# Mutating a minibinder against RuvA

The target was Holliday junction branch migration complex subunit RuvA from a Chloroflexota bacterium.

Target sequence: MITSIRGTLEAIGADWIVVRLGGISLQVHVPGSSIEELGHLGTTVQLFTYLRVREDELSLFGFTSEHARQLFELFLGVNGVGPRLALNILSSFTPESLAAAISSSDVEAFDHVPGVGKKMASRLVLELRGKLKKEWTLVSETSSQGEVVAALVALGYTSAEARSAVFAMDKESDLPLEERVREALQRLAPG

Starting binder sequence: SDDRRKAFRKFARIFRVQKFKMRLAYAKGGDRPIDYEELFEKTLAAAKKELKEEGTPDVEPLLKLFAKLFKIFLEVFKEKEAELQ

All structures here were predicted, and every verdict on binding was computed from them rather than measured.

## Step 1: K19L, K68W, K80W

Three binder lysines became hydrophobic. K19 in helix 1 had hydrogen-bonded to the target's G191 backbone. In helix 3, K68 had formed a salt bridge with target E178, and K80 had bonded to the backbone of L185, Q186 and L188.

When these mutations were modeled, the complex was greatly destabilized, and the starting design remained the template. No reliable pose emerged. Losing the lysines' polar contacts was a plausible cause, as was the added bulk.

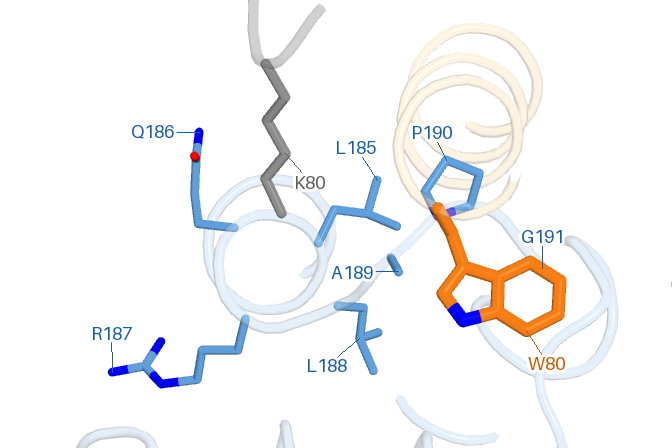
K80W beside target residues L185 to G191, with the old side chain gray, the new one orange and the target's residues blue. The close-ups each come from a single predicted structure, whose polar contacts are dashed; the description keeps to bonds found in a majority of the models.

## Step 2: F15W, L65V, F73V

In binder helix 1, F15 had rested on target L155 and G156. In helix 3, L65 had touched target L177, while F73 had lain against Y157, L185 and P190.

Relative to the template, predicted binding deteriorated sharply. The binder could not be placed with confidence. The smaller valines may have left hydrophobic gaps, or the tryptophan may have crowded its site.

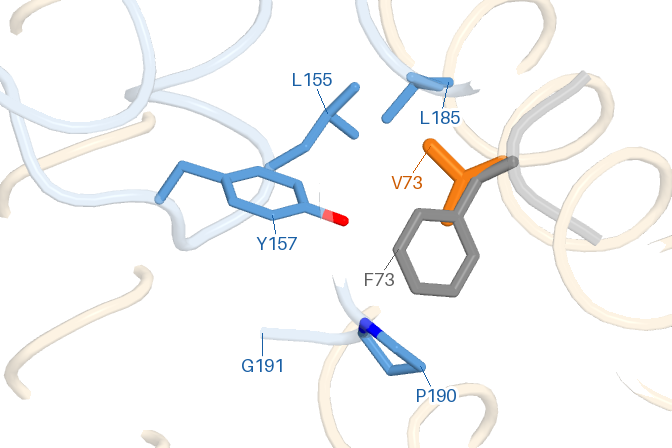
F73V near target Y157, L185 and P190.

## Step 3: R5Y, K6N, F8V

These mutations all fell in helix 1. R5 had touched target G146, K6 had no lasting partner, and F8 had covered target A150, A151, A154 and L177.

When they were introduced, the predicted complex was weaker. The binder shifted, Y5 found no steady contact, and V8 reached only A150 and A154. Valine was probably too short to cover this alanine-rich surface, although the other mutations may have contributed.

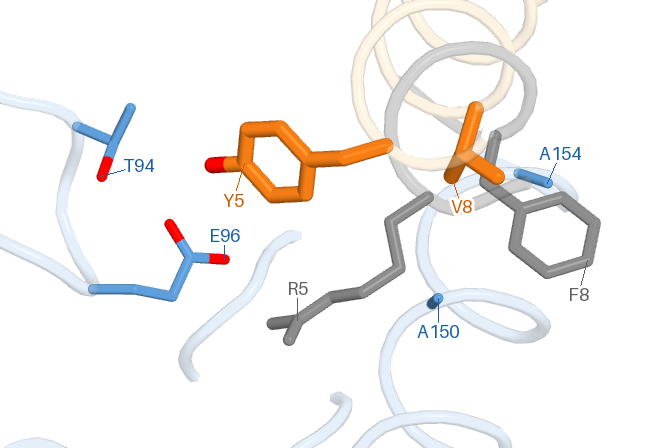
F8V and R5Y with target T94, E96, A150 and A154.

## Step 4: R4Y, F8M, I72V

R4 in helix 1 had formed a salt bridge with target E147, and F8 had covered the target's alanine patch and L177. I72 in helix 3 had leaned on target E178 and R182.

The mutations left the design a roughly equal binder in the prediction, so the template stayed. Y4 bonded to the E147 backbone and touched E147, A150 and L177. M8 kept A150 and A154, and V72 kept R182. The tyrosine's new packing may have offset the losses.

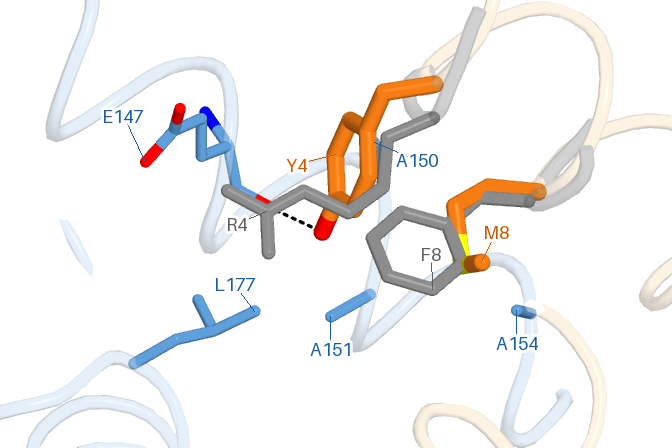
F8M and R4Y against target E147, A150, A154 and L177.

## Step 5: V76I, F77R, L84A

Toward the end of helix 3, V76 had touched target L185, and F77 had covered L188, A189 and P190. Binder L84 had no regular target contact.

Think of this set as about neutral for predicted binding; it was not kept. I76 touched both L185 and Q186, whereas R77 only grazed P190 and G191. The ring at position 77 seemed dispensable, at least alongside the larger isoleucine.

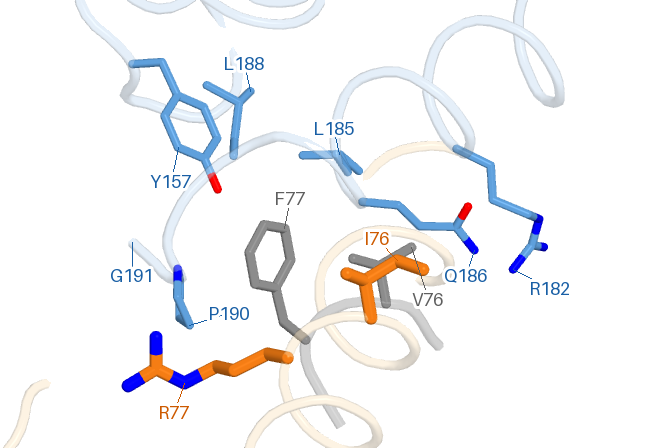
V76I and F77R near target L185, Q186, P190 and G191.

## Step 6: R4L, F8L, E75D

Binder R4 and E75, the latter in helix 3, had made salt bridges with target E147 and R182 respectively. F8 had spanned the target's alanine patch and L177.

Modeling these mutations destabilized the complex. L4 touched E147 without pairing charges, D75 scarcely reached R182, and L8 kept the alanines but lost L177. Since step 4 had tolerated changes at positions 4 and 8, giving up both salt bridges together was a plausible cause.

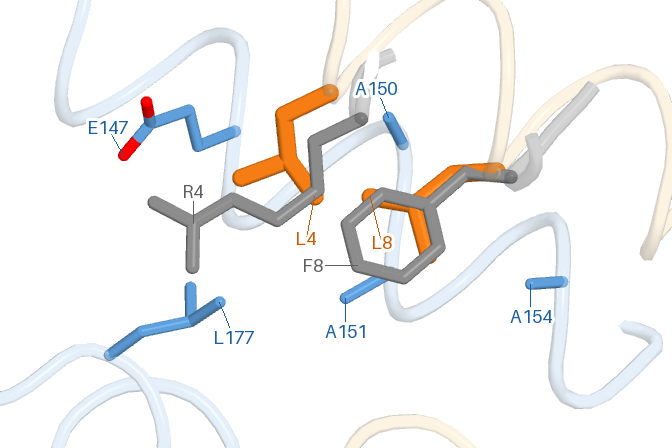
F8L and R4L with target E147, A150, A151, A154 and L177.

## Step 7: K6S, F15Y, F66Y

Two binder phenylalanines gained hydroxyl groups. F15 had lain on target L155 and G156, and F66 in helix 3 on A154 and L155. Binder K6 had no steady partner.

Compared with the template, predicted binding improved, and this variant became the new template. Y15 retained its packing, while Y66 gave up L155 but stayed on A154 and hydrogen-bonded to its backbone. S6 remained unengaged. Tyrosine can add a polar anchor while preserving an aromatic face, so the new bond may have helped, though no mutation was tested alone.

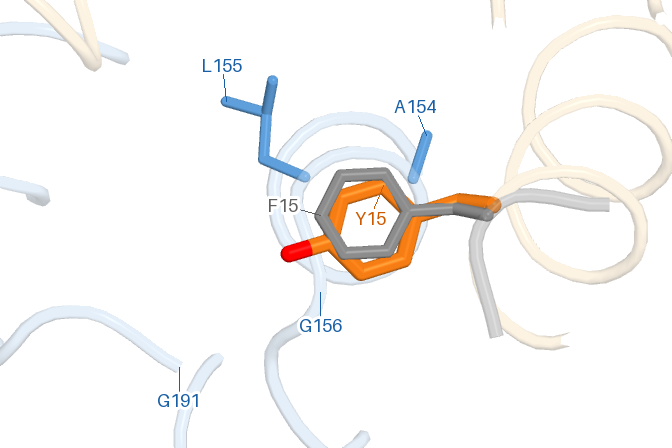
F15Y beside target A154, L155 and G156.

## Step 8: F8L, K19F, F77R

In the new template, F8 had covered the target's alanine patch and L177, K19 had bonded to the target's G191 backbone, and F77 had touched P190.

With these mutations introduced, the modeled complex was essentially no different, and they were set aside. L8 held the alanines, R77 held P190, and F19 had no steady contact. Binder E79 gained a hydrogen bond to target Q186. The tolerance of leucine suggested that F8L had not been the main problem in step 6.

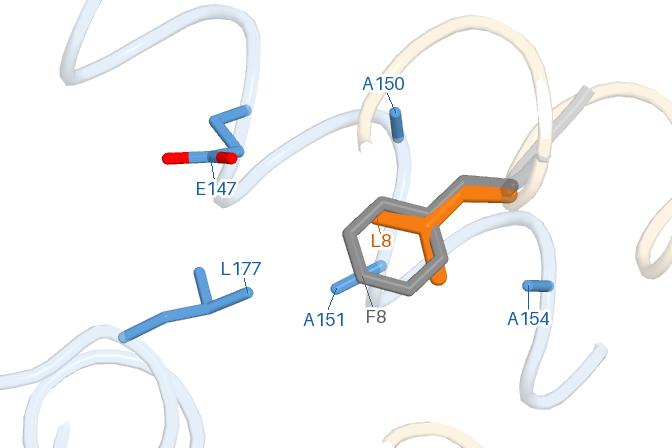
F8L against target A150, A151, A154 and L177.

## Step 9: L65A, I72L, F77L

Along helix 3, L65 had met target L177, I72 had met E178 and R182, and F77 had met P190.

These mutations left the design a much weaker predicted binder. L72 added target V181 and L185, and L77 retained P190, but A65 lost contact. Binder F8 also came off L177, and F73 off L185. Shortening position 65 may have loosened the hydrophobic center more than the new contacts could repair.

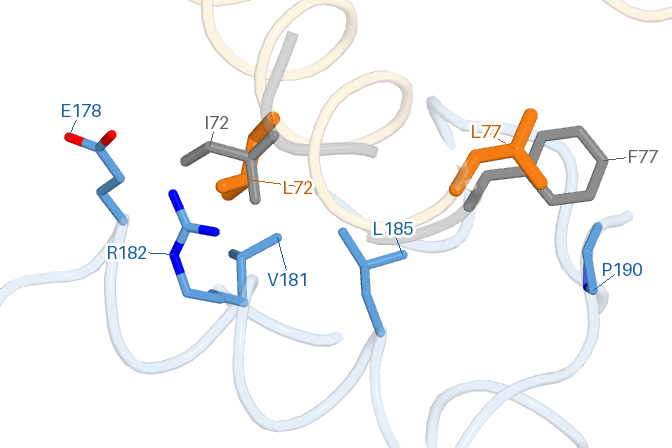
I72L and F77L with target E178, V181, R182, L185 and P190.

## Step 10: K19R, E54Q, F77R

Binder K19 had bonded to the target's G191 backbone, and F77 had rested on P190. E54 in helix 2 had no stable target contact.

This combination counted as an upgrade to predicted binding and became the template. R19 only brushed target G156, Q54 stayed unengaged, and R77 kept P190, which hardly explained the gain. The pose shifted, however: binder R5 formed a salt bridge with target E141, L65 reached E178, and F73 traded P190 for G191. The benefit may have come from this reseating.

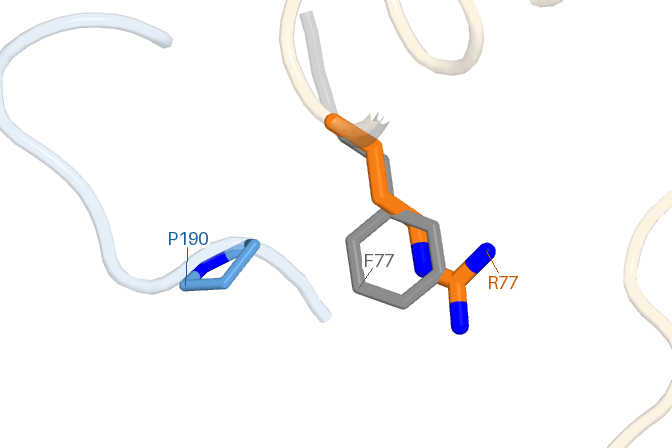
F77R beside target P190.

## Step 11: R19L, V76S, K80F

Binder R19 had grazed target G156, and V76 had touched L185. K80 had bonded to the target's L185, Q186 and L188 backbone while lying against Q186 and P190.

When this set was modeled, the complex was destabilized. In a shifted pose, L19 had no steady partner, S76 still met L185, and F80 touched only P190. Lysine can donate hydrogen bonds to the carbonyls exposed at a helix end; phenylalanine cannot, which probably contributed.

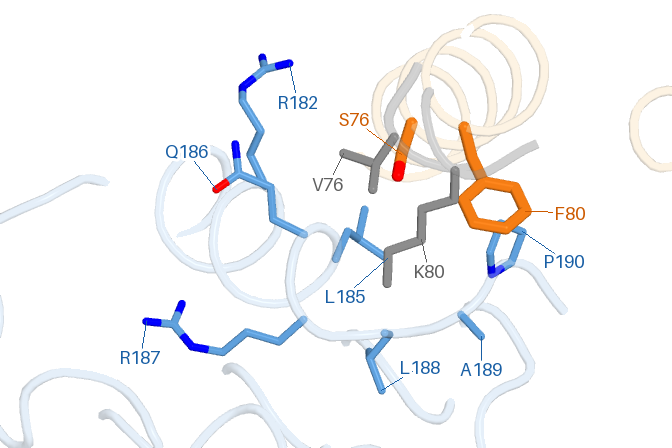
K80F and V76S near target L185, Q186, L188 and P190.

## Step 12: R4K, Y15K, R16F

In helix 1, R4 and R16 had formed salt bridges with target E147 and E36 respectively, while Y15 had covered target L155 and G156.

Against the template, computed binding deteriorated severely. The binder moved, K4 touched E147 without a salt bridge, and neither K15 nor F16 held the target. Binder Y36 also let go of target G191. The combined loss of aromatic packing and charge pairing was the likely reason.

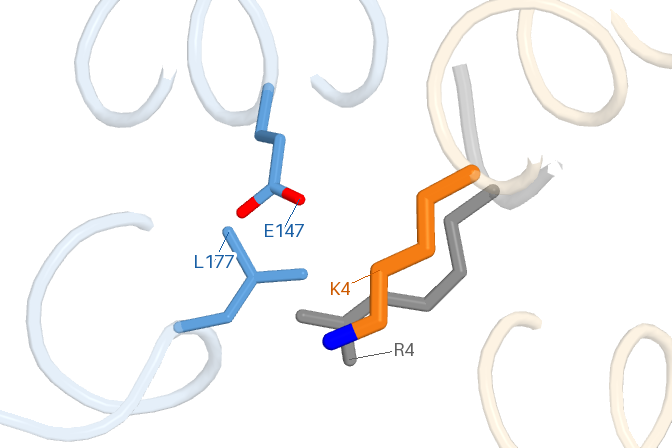
R4K with target E147 and L177.

## Step 13: S1H, F8I, Y36N

The backbone of the binder's N-terminal S1 had bonded to target E147, and F8 had covered the alanine patch and L177. Y36 in helix 2 had touched target G191 and bonded to its backbone.

Once these mutations were introduced, the predicted complex was far weaker. The pose changed, leaving H1 just brushing E147, I8 on only A150 and A151, and N36 disengaged. Weakening separate anchors at once probably accounted for the size of the drop.

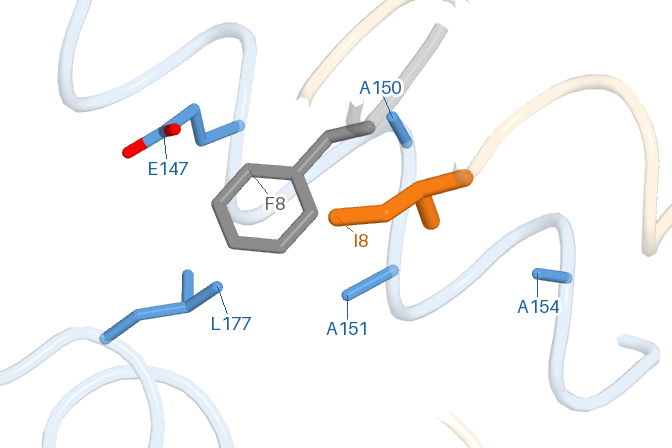
F8I near target A150, A151, A154 and L177.

## Step 14: F8Y, R16E, F20K

Binder F8 had sat on the target's alanine patch and L177. Farther along helix 1, R16 and F20 had both touched target E36, with R16 forming a salt bridge.

The mutations left the design a weaker binder in the model. Y8 kept the alanines and bonded to target E147 but lost L177. E16 only skimmed target G156, and K20 had no lasting contact. Reversing the charge at position 16 may have turned attraction to E36 into repulsion.

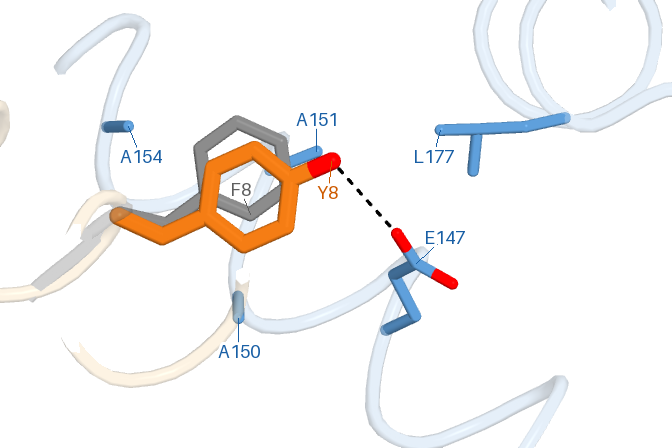
F8Y with target E147, A150, A151, A154 and L177.

## Step 15: R4H, R5F, I72Q

Binder R4 had paired with target E147, and R5 with E141 while also touching G146 and E147. Binder I72 had lain across target E178 and R182.

Think of this set as a downgrade to expected binding. H4 hydrogen-bonded to E147, F5 moved onto A150, and Q72 bonded to the E178 backbone but left R182. The new hydrogen bonds apparently did not make up for the lost salt bridges and packing.

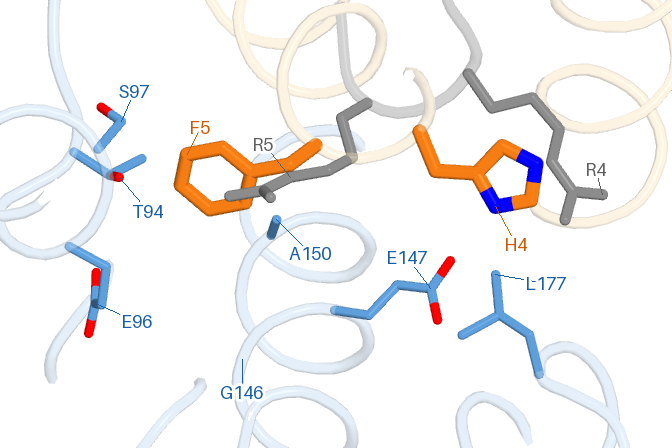
R5F and R4H near target G146, E147 and A150.

## Step 16: F8N, A12D, Y66A

These binder positions converged on target A154. F8 had covered it with the rest of the alanine patch, A12 in helix 1 had touched it and V153, and Y66 had bonded to its backbone.

When the mutations were modeled, the complex was strongly destabilized. No trustworthy pose remained to inspect. Placing an amide and a charge on a nonpolar surface would be costly, and removing the tyrosine probably compounded the problem.

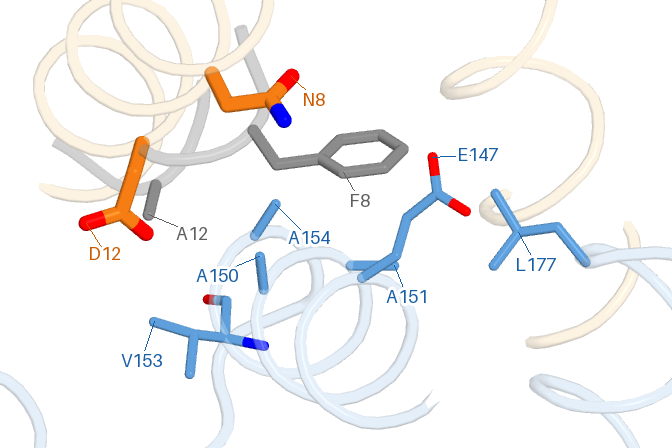
F8N and A12D against target A150, A151, V153 and A154.

## Step 17: R4G, L65F, V76F

Binder R4 had paired with target E147. In helix 3, L65 had fitted against target L177 and E178, and V76 against L185.

Relative to the template, predicted binding fell steeply, and the binder's placement became uncertain. The phenylalanines may have been too bulky for these sites, while glycine removed a charge and could have loosened helix 1.

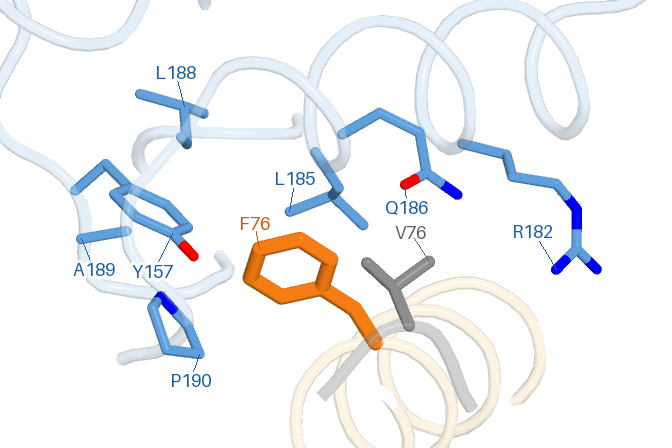
V76F beside target R182, L185 and Q186.

## Step 18: R19D, L65F, V76A

Binder R19 had lightly touched target G156, L65 had contacted L177 and E178, and V76 had rested on L185.

With this set introduced, the modeled complex was much weaker and had no dependable pose. L65F was shared with step 17, making crowding at position 65 a reasonable suspicion, though the accompanying mutations prevented a firm assignment.

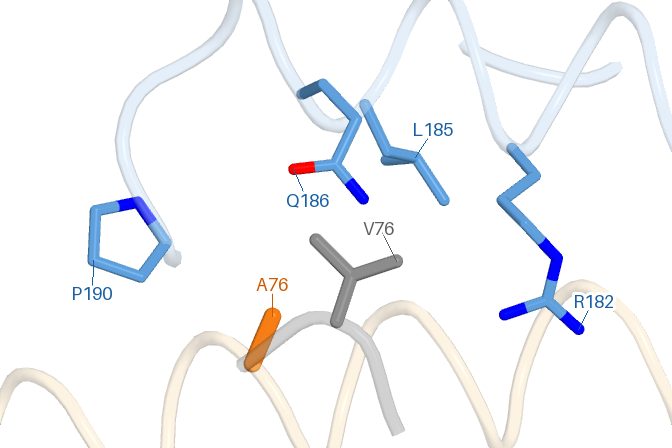
V76A near target R182, L185, Q186 and P190.

## The final design

The best design was the template from step 10, carrying K6S, F15Y and F66Y together with K19R, E54Q and F77R. Its predicted binding was far better than that of the starting design.

Final sequence: SDDRRSAFRKFARIYRVQRFKMRLAYAKGGDRPIDYEELFEKTLAAAKKELKEQGTPDVEPLLKLYAKLFKIFLEVRKEKEAELQ

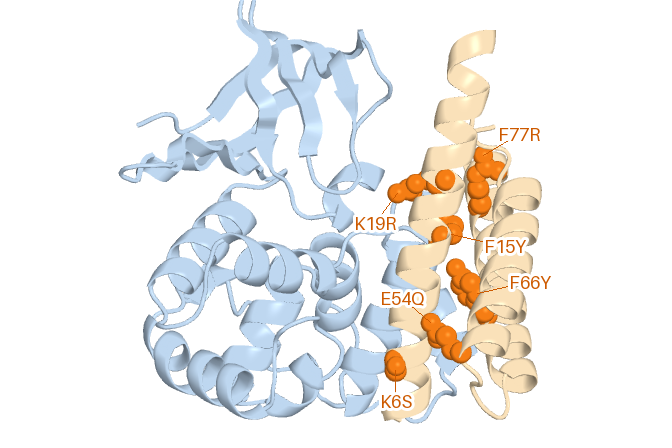
The final complex, with the target pale blue, the binder pale orange and side chains that differ from the start as orange spheres.

## What the predictions favored

Because mutations came in groups, preferences at single positions remained inferences. The predictions favored a hydrophobic center: binder F8 and A12 on the target's alanine-rich helix, Y15 and F70 on L155, and L65, L69, I72, F73 and V76 along the target helix from L177 to L185. Leucine or methionine was tolerated at position 8. Tyrosines at 36 and 66 combined packing with bonds to the target backbone.

Around that center, they favored complementary charges: binder R4, R5, R16 and K68 facing target E147, E141, E36 and E178, and binder E75 facing R182. Lysine at 80 suited the end of the target helix, and position 77 accepted arginine.

The changes to avoid, by these predictions, were shrinking or enlarging L65, placing β-branched or polar residues at position 8, putting charge on the alanine patch, and removing K80's hydrogen bonds or several salt bridges at once.